# Design review: a nanobody against superinfection exclusion protein

Target, superinfection exclusion protein: MSKLRISHHPQVPCKAFHVEVSDLDEAIKVRNILVNYDLFQFENRIKPDYANMTTLEEYDEEEGDWIQWYNEDGLDFDEYLRELHQEGEE

Starting nanobody, numbered sequentially along the chain: QWQLVESGGGLVQAGGSLRLSCTASGFKHRLLGMGWYRQTAGNEREWVAFIWSNGRTHYADSVKGRFTISRDNAKNTVYLQMNSLKPEDTAVYYCAAYRPSSSDPAHWGQGTPVTVSS

The predicted pose of the binder on its target:
Amino acid sequence: MSKLRISHHPQVPCKAFHVEVSDLDEAIKVRNILVNYDLFQFENRIKPDYANMTTLEEYDEEEGDWIQWYNEDGLDFDEYLRELHQEGEE
Amino acid sequence: QWQLVESGGGLVQAGGSLRLSCTASGFKHRLLGMGWYRQTAGNEREWVAFIWSNGRTHYADSVKGRFTISRDNAKNTVYLQMNSLKPEDTAVYYCAAYRPSSSDPAHWGQGTPVTVSS
């Protein structure tokens, strides 16, 4: 099983914040927490703005690096979540 | 070989418009996003505009309402439409691309100079 991590850019430009996750369900939960925390900080004037992006990465042993995760249909994490939302409307 | 190629810079009068382009080539994987930065002599590079792979756009306050970033996914090209230009917009404009495996832009272009005369 490949290693997975959430990579979160809370603002541009900035370094990504990483969180290792064990599966897709945990990835979704972590992503939601980070996005909601950015909004909380903005609304409470802790930061003046934000321009976030959250991705899911998997470690590629051949590349020796993290690469973007894709599902069976070739969708990245953001595309997968968008389709999931449309199908479930939830 | 990875490349970012900017074009569209030049000399323009205040109030005028320019359209910058940046084409990314040689990447194996889809980019997280592309954007524009600018730099004047003796200063740090300043973020201007950014478009994520999902189409979301973001702008620095100094350019909101005047600049528009857009993307042609089929060509891996990003555009910056700069309207109502001011002398303060004079800078070298750099294209940058973000990769999944890095918190920094994976590659910078050579820069395209923009001069706005009063």

All structures and binding outcomes here were computed predictions, with nothing measured experimentally.

## Round 1: His58 to Asn and Tyr98 to Leu

Checked in silico, these mutations looked like a wash, so the starting design remained the reference, the best so far and the base for further mutations. In CDR2, Asn58 lay against target Val12, whereas histidine had met Ala51. In CDR3, the smaller Leu98 only grazed target His9, suggesting that tyrosine's packing there was dispensable or offset elsewhere.

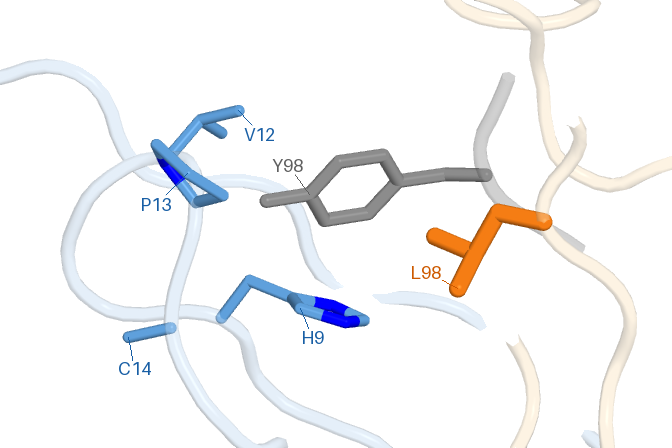
Tyr98 to Leu, with the old side chain gray, the new one orange, and target His9, Val12, Pro13 and Cys14 blue. Throughout, dashed lines are the polar contacts of just the one model drawn; a bond that most other predictions lack is treated as absent in the text.

## Round 2: Ser53 to Arg, Pro100 to Ala and Ser101 to Gly

Computed binding was essentially unaltered, and the mutations were not kept. In CDR2, the longer Arg53 formed salt bridges with target Asp76 and Glu79. In CDR3, Ala100 kept target Gln68 but lost Glu57, while Gly101 traded serine's hydrogen bond to target Asp65 for a backbone bond to Glu57. Gains and losses may have cancelled.

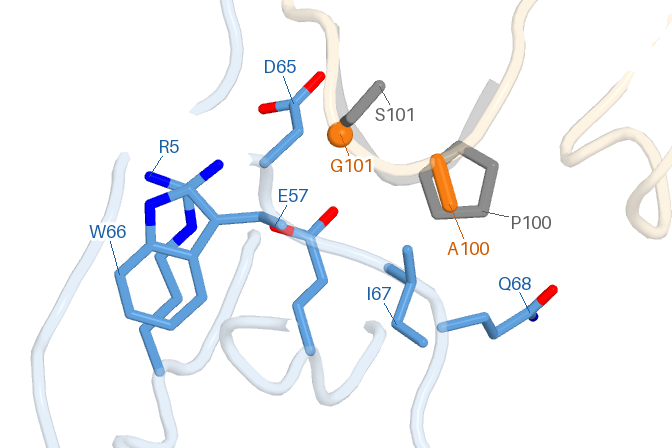
Ser101 to Gly and Pro100 to Ala, with target Glu57, Asp65 and Gln68.

## Round 3: Trp52 to Val and Ser101 to Ile

Were this pair adopted, the target would be held more weakly, according to the prediction. In the reference, CDR2's Trp52 rested against target His9, Val12 and Met53, and CDR3's Ser101 hydrogen-bonded to target Asp65. The variant could not be placed reliably, but valine probably covered less surface, and isoleucine had no hydroxyl to offer.

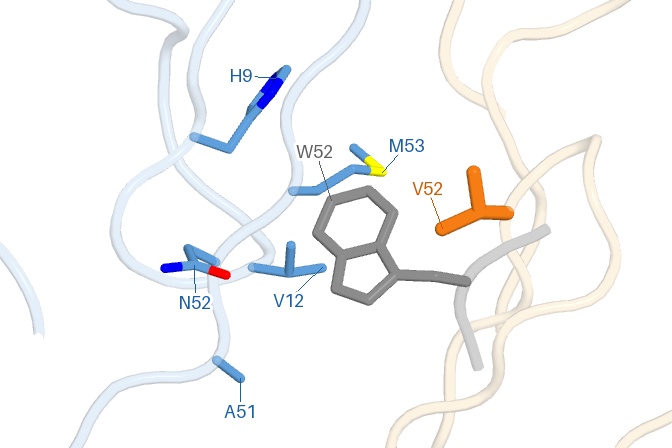
Trp52 to Val, with target His9, Val12 and Met53.

## Round 4: Tyr98 to Thr and Ser103 to Tyr

This CDR3 variant seemed, as modelled, to bind less strongly than the reference. Tyr98 had leaned on target His9, while Ser103 only brushed target Lys15 and Ala16. The new pose was uncertain, so lost hydrophobic surface at binder position 98 and crowding at 103 remained conjectures.

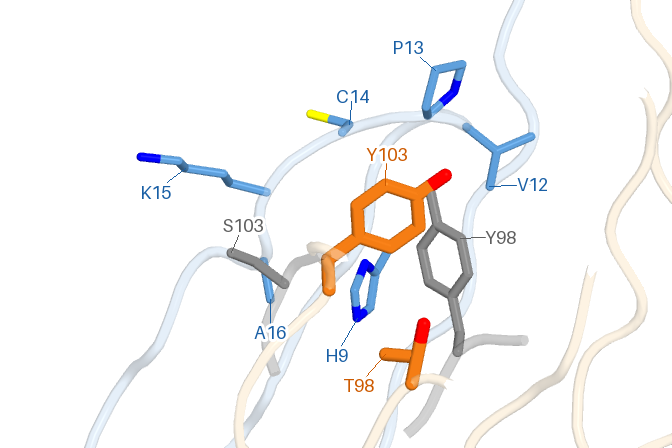
Ser103 to Tyr and Tyr98 to Thr, with target His9, Lys15 and Ala16.

## Round 5: Trp52 to Arg and Pro100 to Leu

In silico, this pair looked like a large downgrade. Arginine put a flexible, charged chain where Trp52 had covered the largely nonpolar patch around target Val12 and Met53. Leucine removed a CDR3 proline that had sat against target Glu57 and Gln68. No dependable pose emerged, though poorer packing and a looser loop were both plausible.

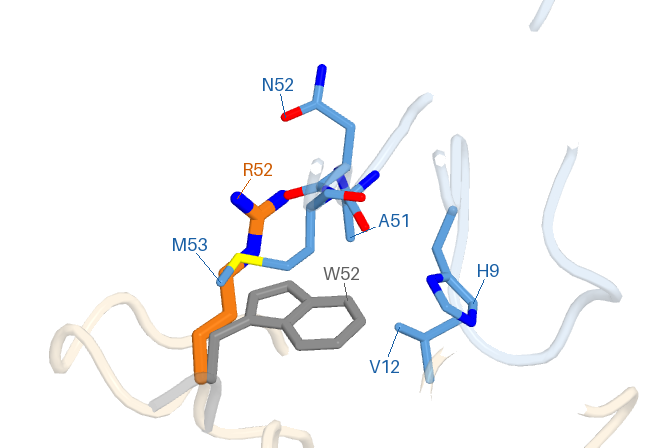
Trp52 to Arg, overlaid on the earlier design's pose, with target His9, Val12 and Met53.

## Round 6: Arg30 to Lys and Asn54 to Gly

The computation gave weaker binding for these mutations. CDR1's Arg30 had lain against target Tyr70, while CDR2's Asn54 touched target Met53 and hydrogen-bonded to Asp78 in a target helix. Lysine preserved the charge but not the flat guanidinium group, and glycine removed the amide entirely. Either could have mattered, and the variant's contacts were unresolved.

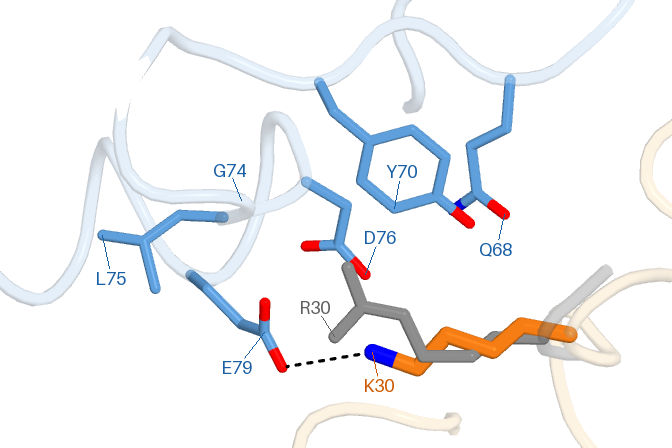
Arg30 to Lys, with target Tyr70, Asp76 and Glu79.

## Round 7: Leu32 to Arg and Tyr98 to Thr

Adopting this pair was predicted to leave the target held far more weakly. CDR1's Leu32 and CDR3's Tyr98 had rested on target strand residues Thr55 and His9, respectively. Thr98 also appeared in the milder loss of round 4, hinting that charge at binder position 32 was costly, although there was no trustworthy pose to confirm it.

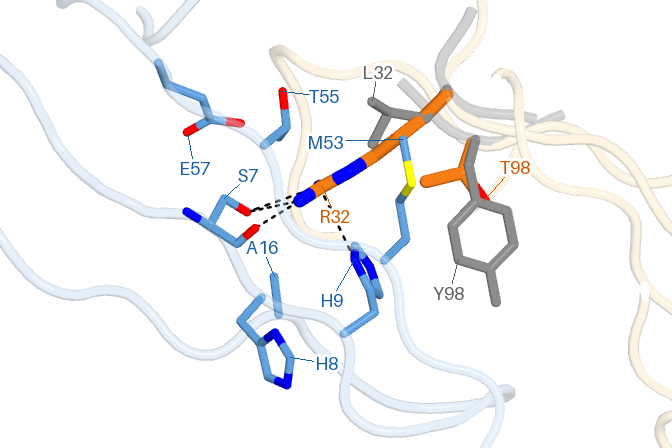
Leu32 to Arg and Tyr98 to Thr, with target His9, Met53 and Thr55.

## Round 8: Ser101 to Arg and Ser103 to Gly

The modelled variant appeared to bind less strongly than the reference. In CDR3, Ser101 had hydrogen-bonded to target Asp65, while Ser103 hardly met the target. Arginine might have been too long to use that nearby acid, and glycine might have loosened the loop, but the new geometry could not be established.

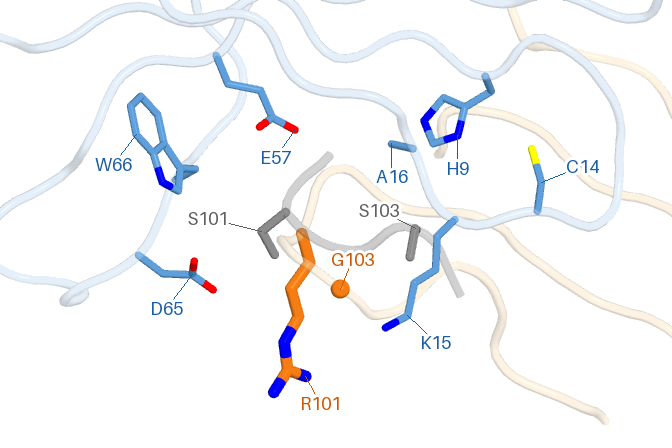
Ser101 to Arg and Ser103 to Gly, with target Lys15, Ala16 and Asp65.

## Round 9: Leu32 to Ile, Phe50 to Gln and Tyr98 to Arg

Checked computationally, this set looked like a downgrade. The original residues, one in each CDR, had contacted target Thr55, Val12 and His9, respectively. Replacing two aromatic rings with polar chains plausibly weakened hydrophobic packing, and isoleucine's branching may have fitted less well. The complex was too uncertain to distinguish these explanations.

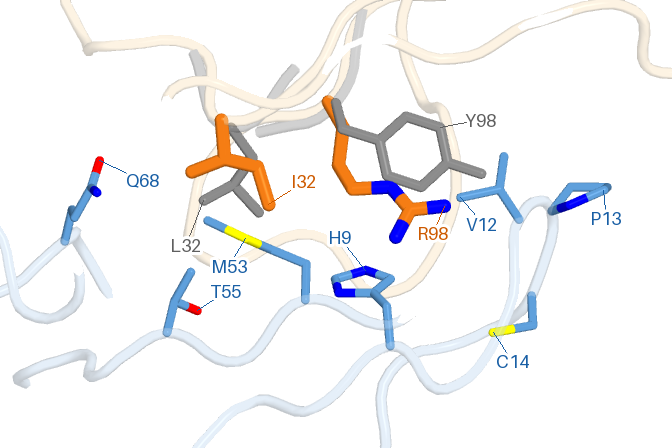
Leu32 to Ile and Tyr98 to Arg, overlaid on the earlier design's pose, with target His9 and Thr55.

## Round 10: Arg30 to Tyr and Arg56 to His

Weaker binding was computed for this pair. Arg30 in CDR1 had met target Tyr70, and Arg56 in CDR2 had hydrogen-bonded to the backbone of target Asn52. Removing positive charge may have reduced attraction to this acidic target, particularly at binder position 30, though no reliable placement supported that reading.

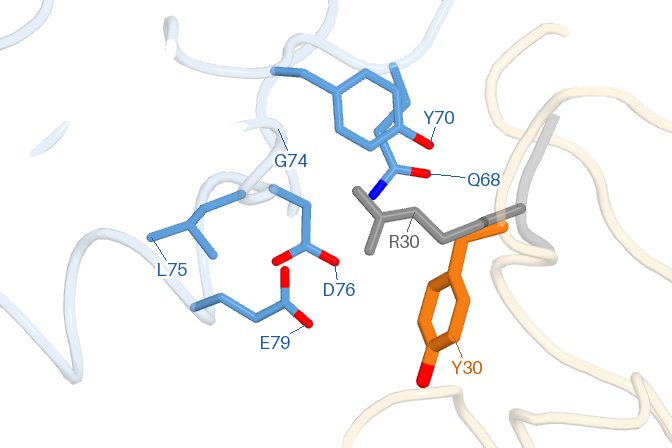
Arg30 to Tyr, with target Tyr70, Asp76 and Glu79.

## Round 11: Arg30 to Ser, Phe50 to Trp and Trp52 to Leu

With these mutations adopted, the target was expected to be held far more weakly. They shortened the CDR1 side chain that had met target Tyr70, enlarged the CDR2 ring beside target Val12, and removed the indole spanning target His9, Val12 and Met53. The pose was unresolved, but Trp50 apparently could not compensate for the other changes.

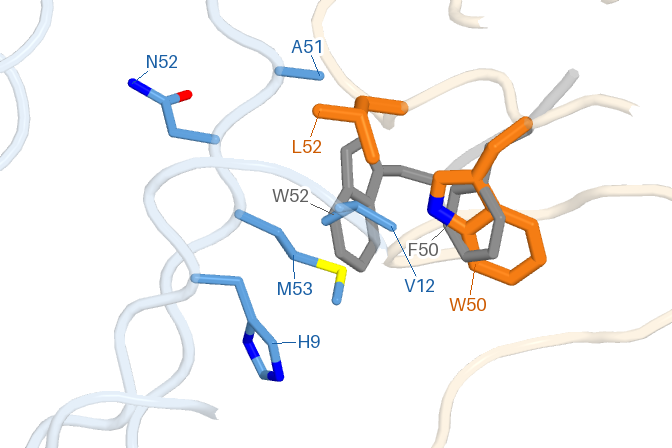
Trp52 to Leu and Phe50 to Trp, with target His9, Val12 and Met53.

## Round 12: Arg56 to Asn, His58 to Asn and Asp104 to Tyr

This variant seemed, in the prediction, to bind more strongly than the reference, and replaced it. In CDR2, Asn56 kept arginine's hydrogen bond to the target Asn52 backbone, added one to its side chain, and nestled against target Ala51. Asn58 left Ala51 to hydrogen-bond with target Gln11. Binder Trp52 and Asn54 gained bonds to the target backbone, although Asn54 lost its bond to target Asp78.

Short amides may have let CDR2 fit these target loops more closely. In CDR3, Asp104 had skimmed target Lys15 and Tyr104 found no consistent partner, leaving its contribution unclear.

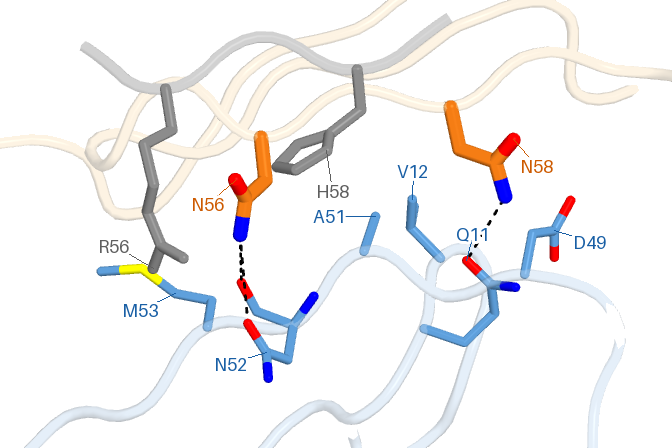
Arg56 to Asn and His58 to Asn, with target Gln11, Ala51 and Asn52.

## Round 13: Leu32 to Trp, Phe50 to Tyr and Arg99 to Ser

In silico, this set looked like a downgrade from the new reference. Leu32 had rested on target Met53, whereas Trp32 spread across target Ser7, Thr55, Glu57 and Gln68. Tyr50 retained target Val12, and CDR3 position 99 had no lasting contact either way. Covering polar strand residues with a bulky ring may have cost more than the added packing returned.

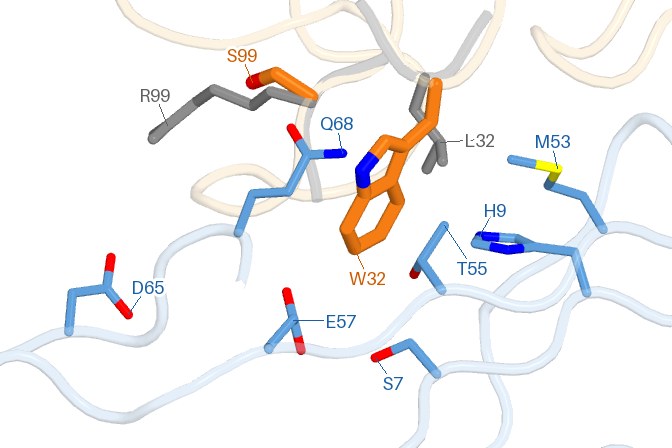
Leu32 to Trp and Arg99 to Ser, with target Ser7, Met53, Thr55, Glu57 and Gln68.

## Round 14: Leu32 to His, Arg99 to His and Ser102 to Val

Computed binding was weaker with these mutations. His32 kept leucine's contact with target Met53, added Thr55, and hydrogen-bonded to target Gln68 and Asp76. In CDR3, position 99 stayed unengaged and Val102 lost serine's faint touch on target His9. The contacts did not explain the decline, though stripping water from histidine may have offset its new bonds.

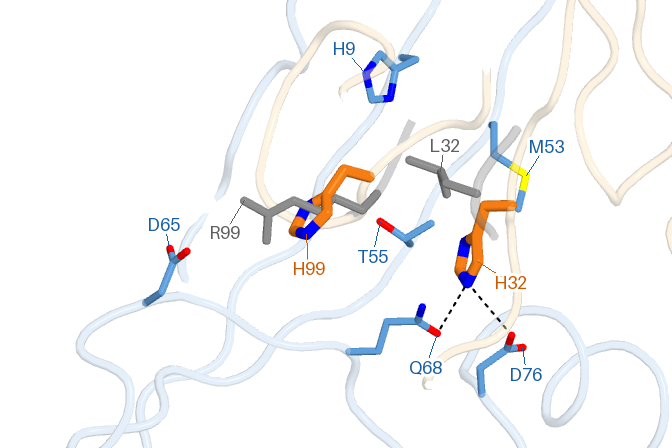
Leu32 to His and Arg99 to His, with target Met53, Thr55, Gln68 and Asp76.

## Round 15: Tyr98 to Ile and Pro105 to Glu

Adopting this pair was predicted to leave the target held more tightly, and both mutations entered the reference. Neither CDR3 position contacted the target steadily before or after. Nearby, however, binder Ser102 gained backbone and side-chain hydrogen bonds to target Asp65, and binder Tyr104 gained one to target Ser7. The benefit was probably indirect, with the loop settling into a more useful shape.

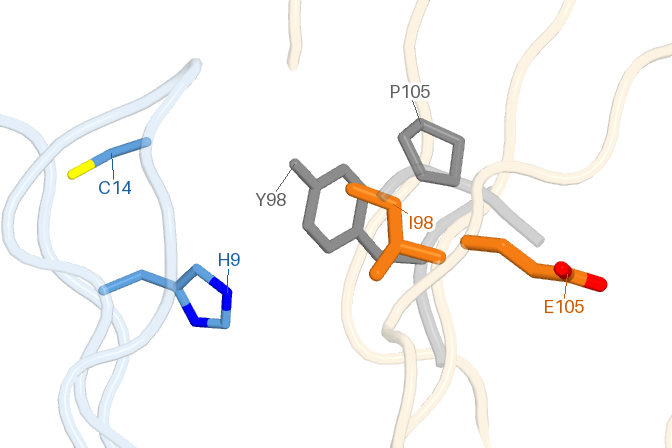
Tyr98 to Ile and Pro105 to Glu, with target His9 and Cys14.

## Round 16: Asn56 to Arg, Asn58 to His and Tyr104 to Asp

This variant appeared, as modelled, to bind far less strongly than the reference. Tyr104 had hydrogen-bonded to target Ser7 and Glu57 while lying against His9, Ala16 and His18; aspartate sustained none of this. Arg56 kept only the bond to the target Asn52 backbone, and His58 exchanged hydrogen bonds to target Gln11 and Val12 for packing. Framework Lys64 also lost its salt bridge to target Asp49. Undoing round 12 thus supported those residues as a group, without isolating any.

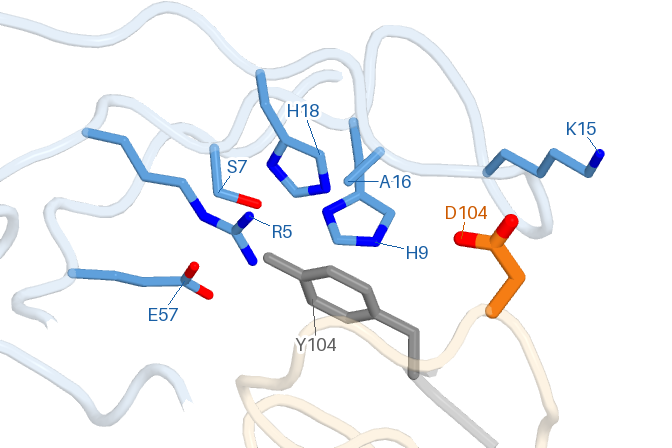
Tyr104 to Asp, with target Ser7, His9, Ala16, His18 and Glu57.

## Round 17: Trp52 to Asn and Asn54 to His

Checked in silico, this CDR2 pair looked like a large downgrade. Trp52 and Asn54 had both touched target Met53 and bonded to the backbone of target Ala51 and Asn52, respectively. The variant had no convincing placement. A small amide was unlikely to replace the indole's broad surface, and histidine may have disturbed the neighboring bond.

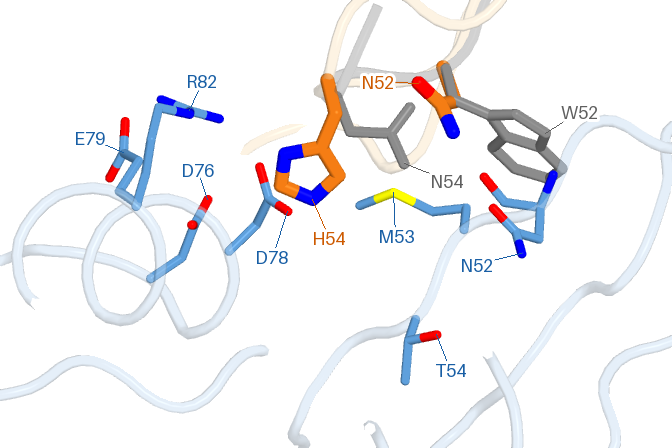
Asn54 to His and Trp52 to Asn, overlaid on the earlier design's pose, with target Asn52, Met53 and Asp78.

## Round 18: Asn58 to Tyr and Tyr104 to Asn

The computation returned weaker binding for this pair. Tyr58 lay against target Ala51 instead of bonding to Gln11 and the Val12 backbone, and binder Asn54 and Asn56 lost their bonds to target Asn52. Asn104 lacked tyrosine's hydrogen bonds and merely brushed target Ala16 and His18. Extra bulk may have displaced CDR2 while CDR3 lost reach.

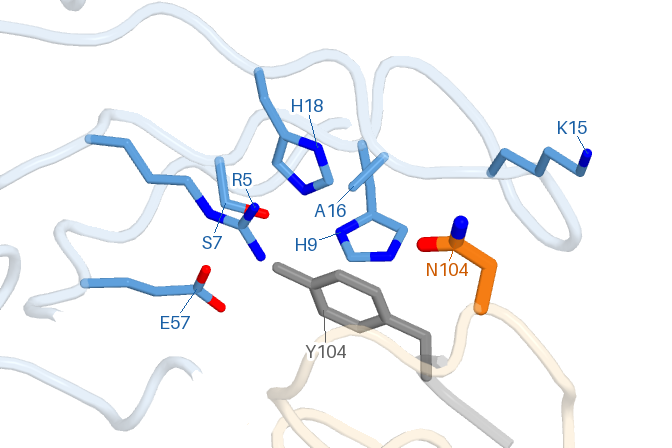
Tyr104 to Asn, with target Ser7, Ala16, His18 and Glu57.

## Round 19: Thr57 to Ala and Arg99 to Gln

With this pair adopted, the target was expected to be held more tightly, and both mutations were kept. CDR2 position 57 only grazed target Ala51 before and after, and CDR3 position 99 remained without a stable partner. Elsewhere, binder Pro100 gained packing against target Ile67, and the binder's Ser101 backbone bonded to target Arg5. Binder Arg30 left target Tyr70, and Asn58 lost its bond to the target Val12 backbone. These mixed changes suggested loop adjustment without clearly explaining the gain.

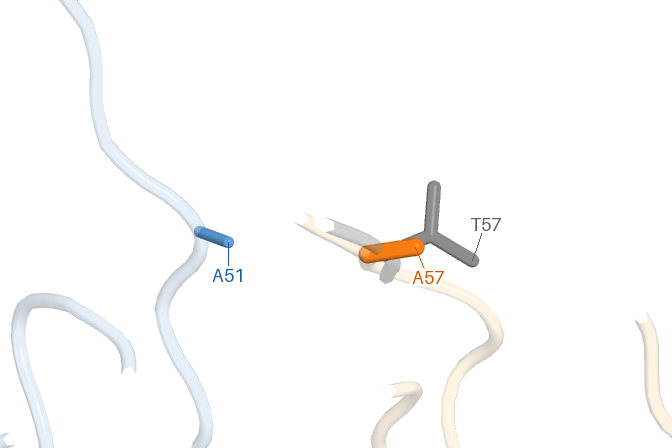
Thr57 to Ala, with target Ala51.

## The resulting design

The round 19 design was the best overall and was predicted to bind far better than the start. It carried Arg56 to Asn, Thr57 to Ala, His58 to Asn, Tyr98 to Ile, Arg99 to Gln, Asp104 to Tyr and Pro105 to Glu, and its interface was modelled with confidence.

Final sequence: QWQLVESGGGLVQAGGSLRLSCTASGFKHRLLGMGWYRQTAGNEREWVAFIWSNGNANYADSVKGRFTISRDNAKNTVYLQMNSLKPEDTAVYYCAAIQPSSSYEAHWGQGTPVTVSS

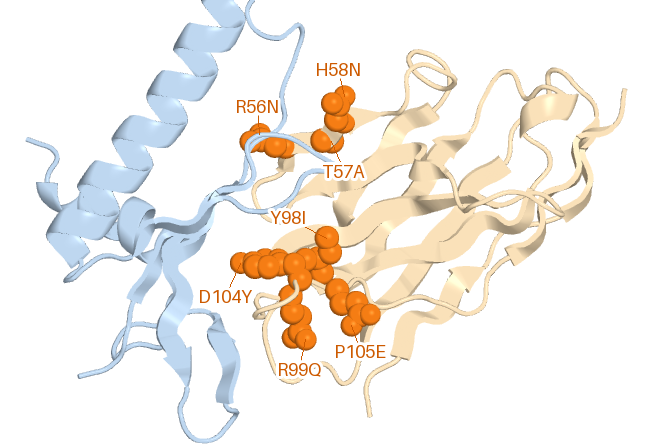
The whole final complex, with the target pale blue, the binder pale orange, and side chains differing from the start as orange spheres.

## What the predictions favored

In CDR2, the predictions favored an aromatic center bordered by short amides. Binder Trp52 covered target His9, Val12, Ala51 and Met53, with Phe50 and framework Trp47 also meeting target Val12. Binder Asn54, Asn56 and Asn58 supplied hydrogen bonds to the target loops at Asn52 and Gln11.

In CDR3, they favored Tyr104, with a ring to lie against target His9, Ala16 and His18 and a hydroxyl suited to target Ser7 and Glu57. Binder Pro100 provided compact packing, and the small Ser101 and Ser102 bonded to target Arg5 and Asp65. In CDR1, the moderately sized, nonpolar Leu32 met target Thr55, while Arg30 ended in salt bridges with target Asp76 and Glu79. Framework Lys64 likewise paired with target Asp49.

The predictions argued against replacing binder Trp52, Tyr104, Leu32, Arg30 or Asn54, and against bulky side chains at binder positions 58 and 101, although every round combined mutations and none proved an individual effect. Extra contacts alone did not ensure better predicted binding, while changes at scarcely contacting loop positions sometimes helped, probably by positioning the residues that carried the interface.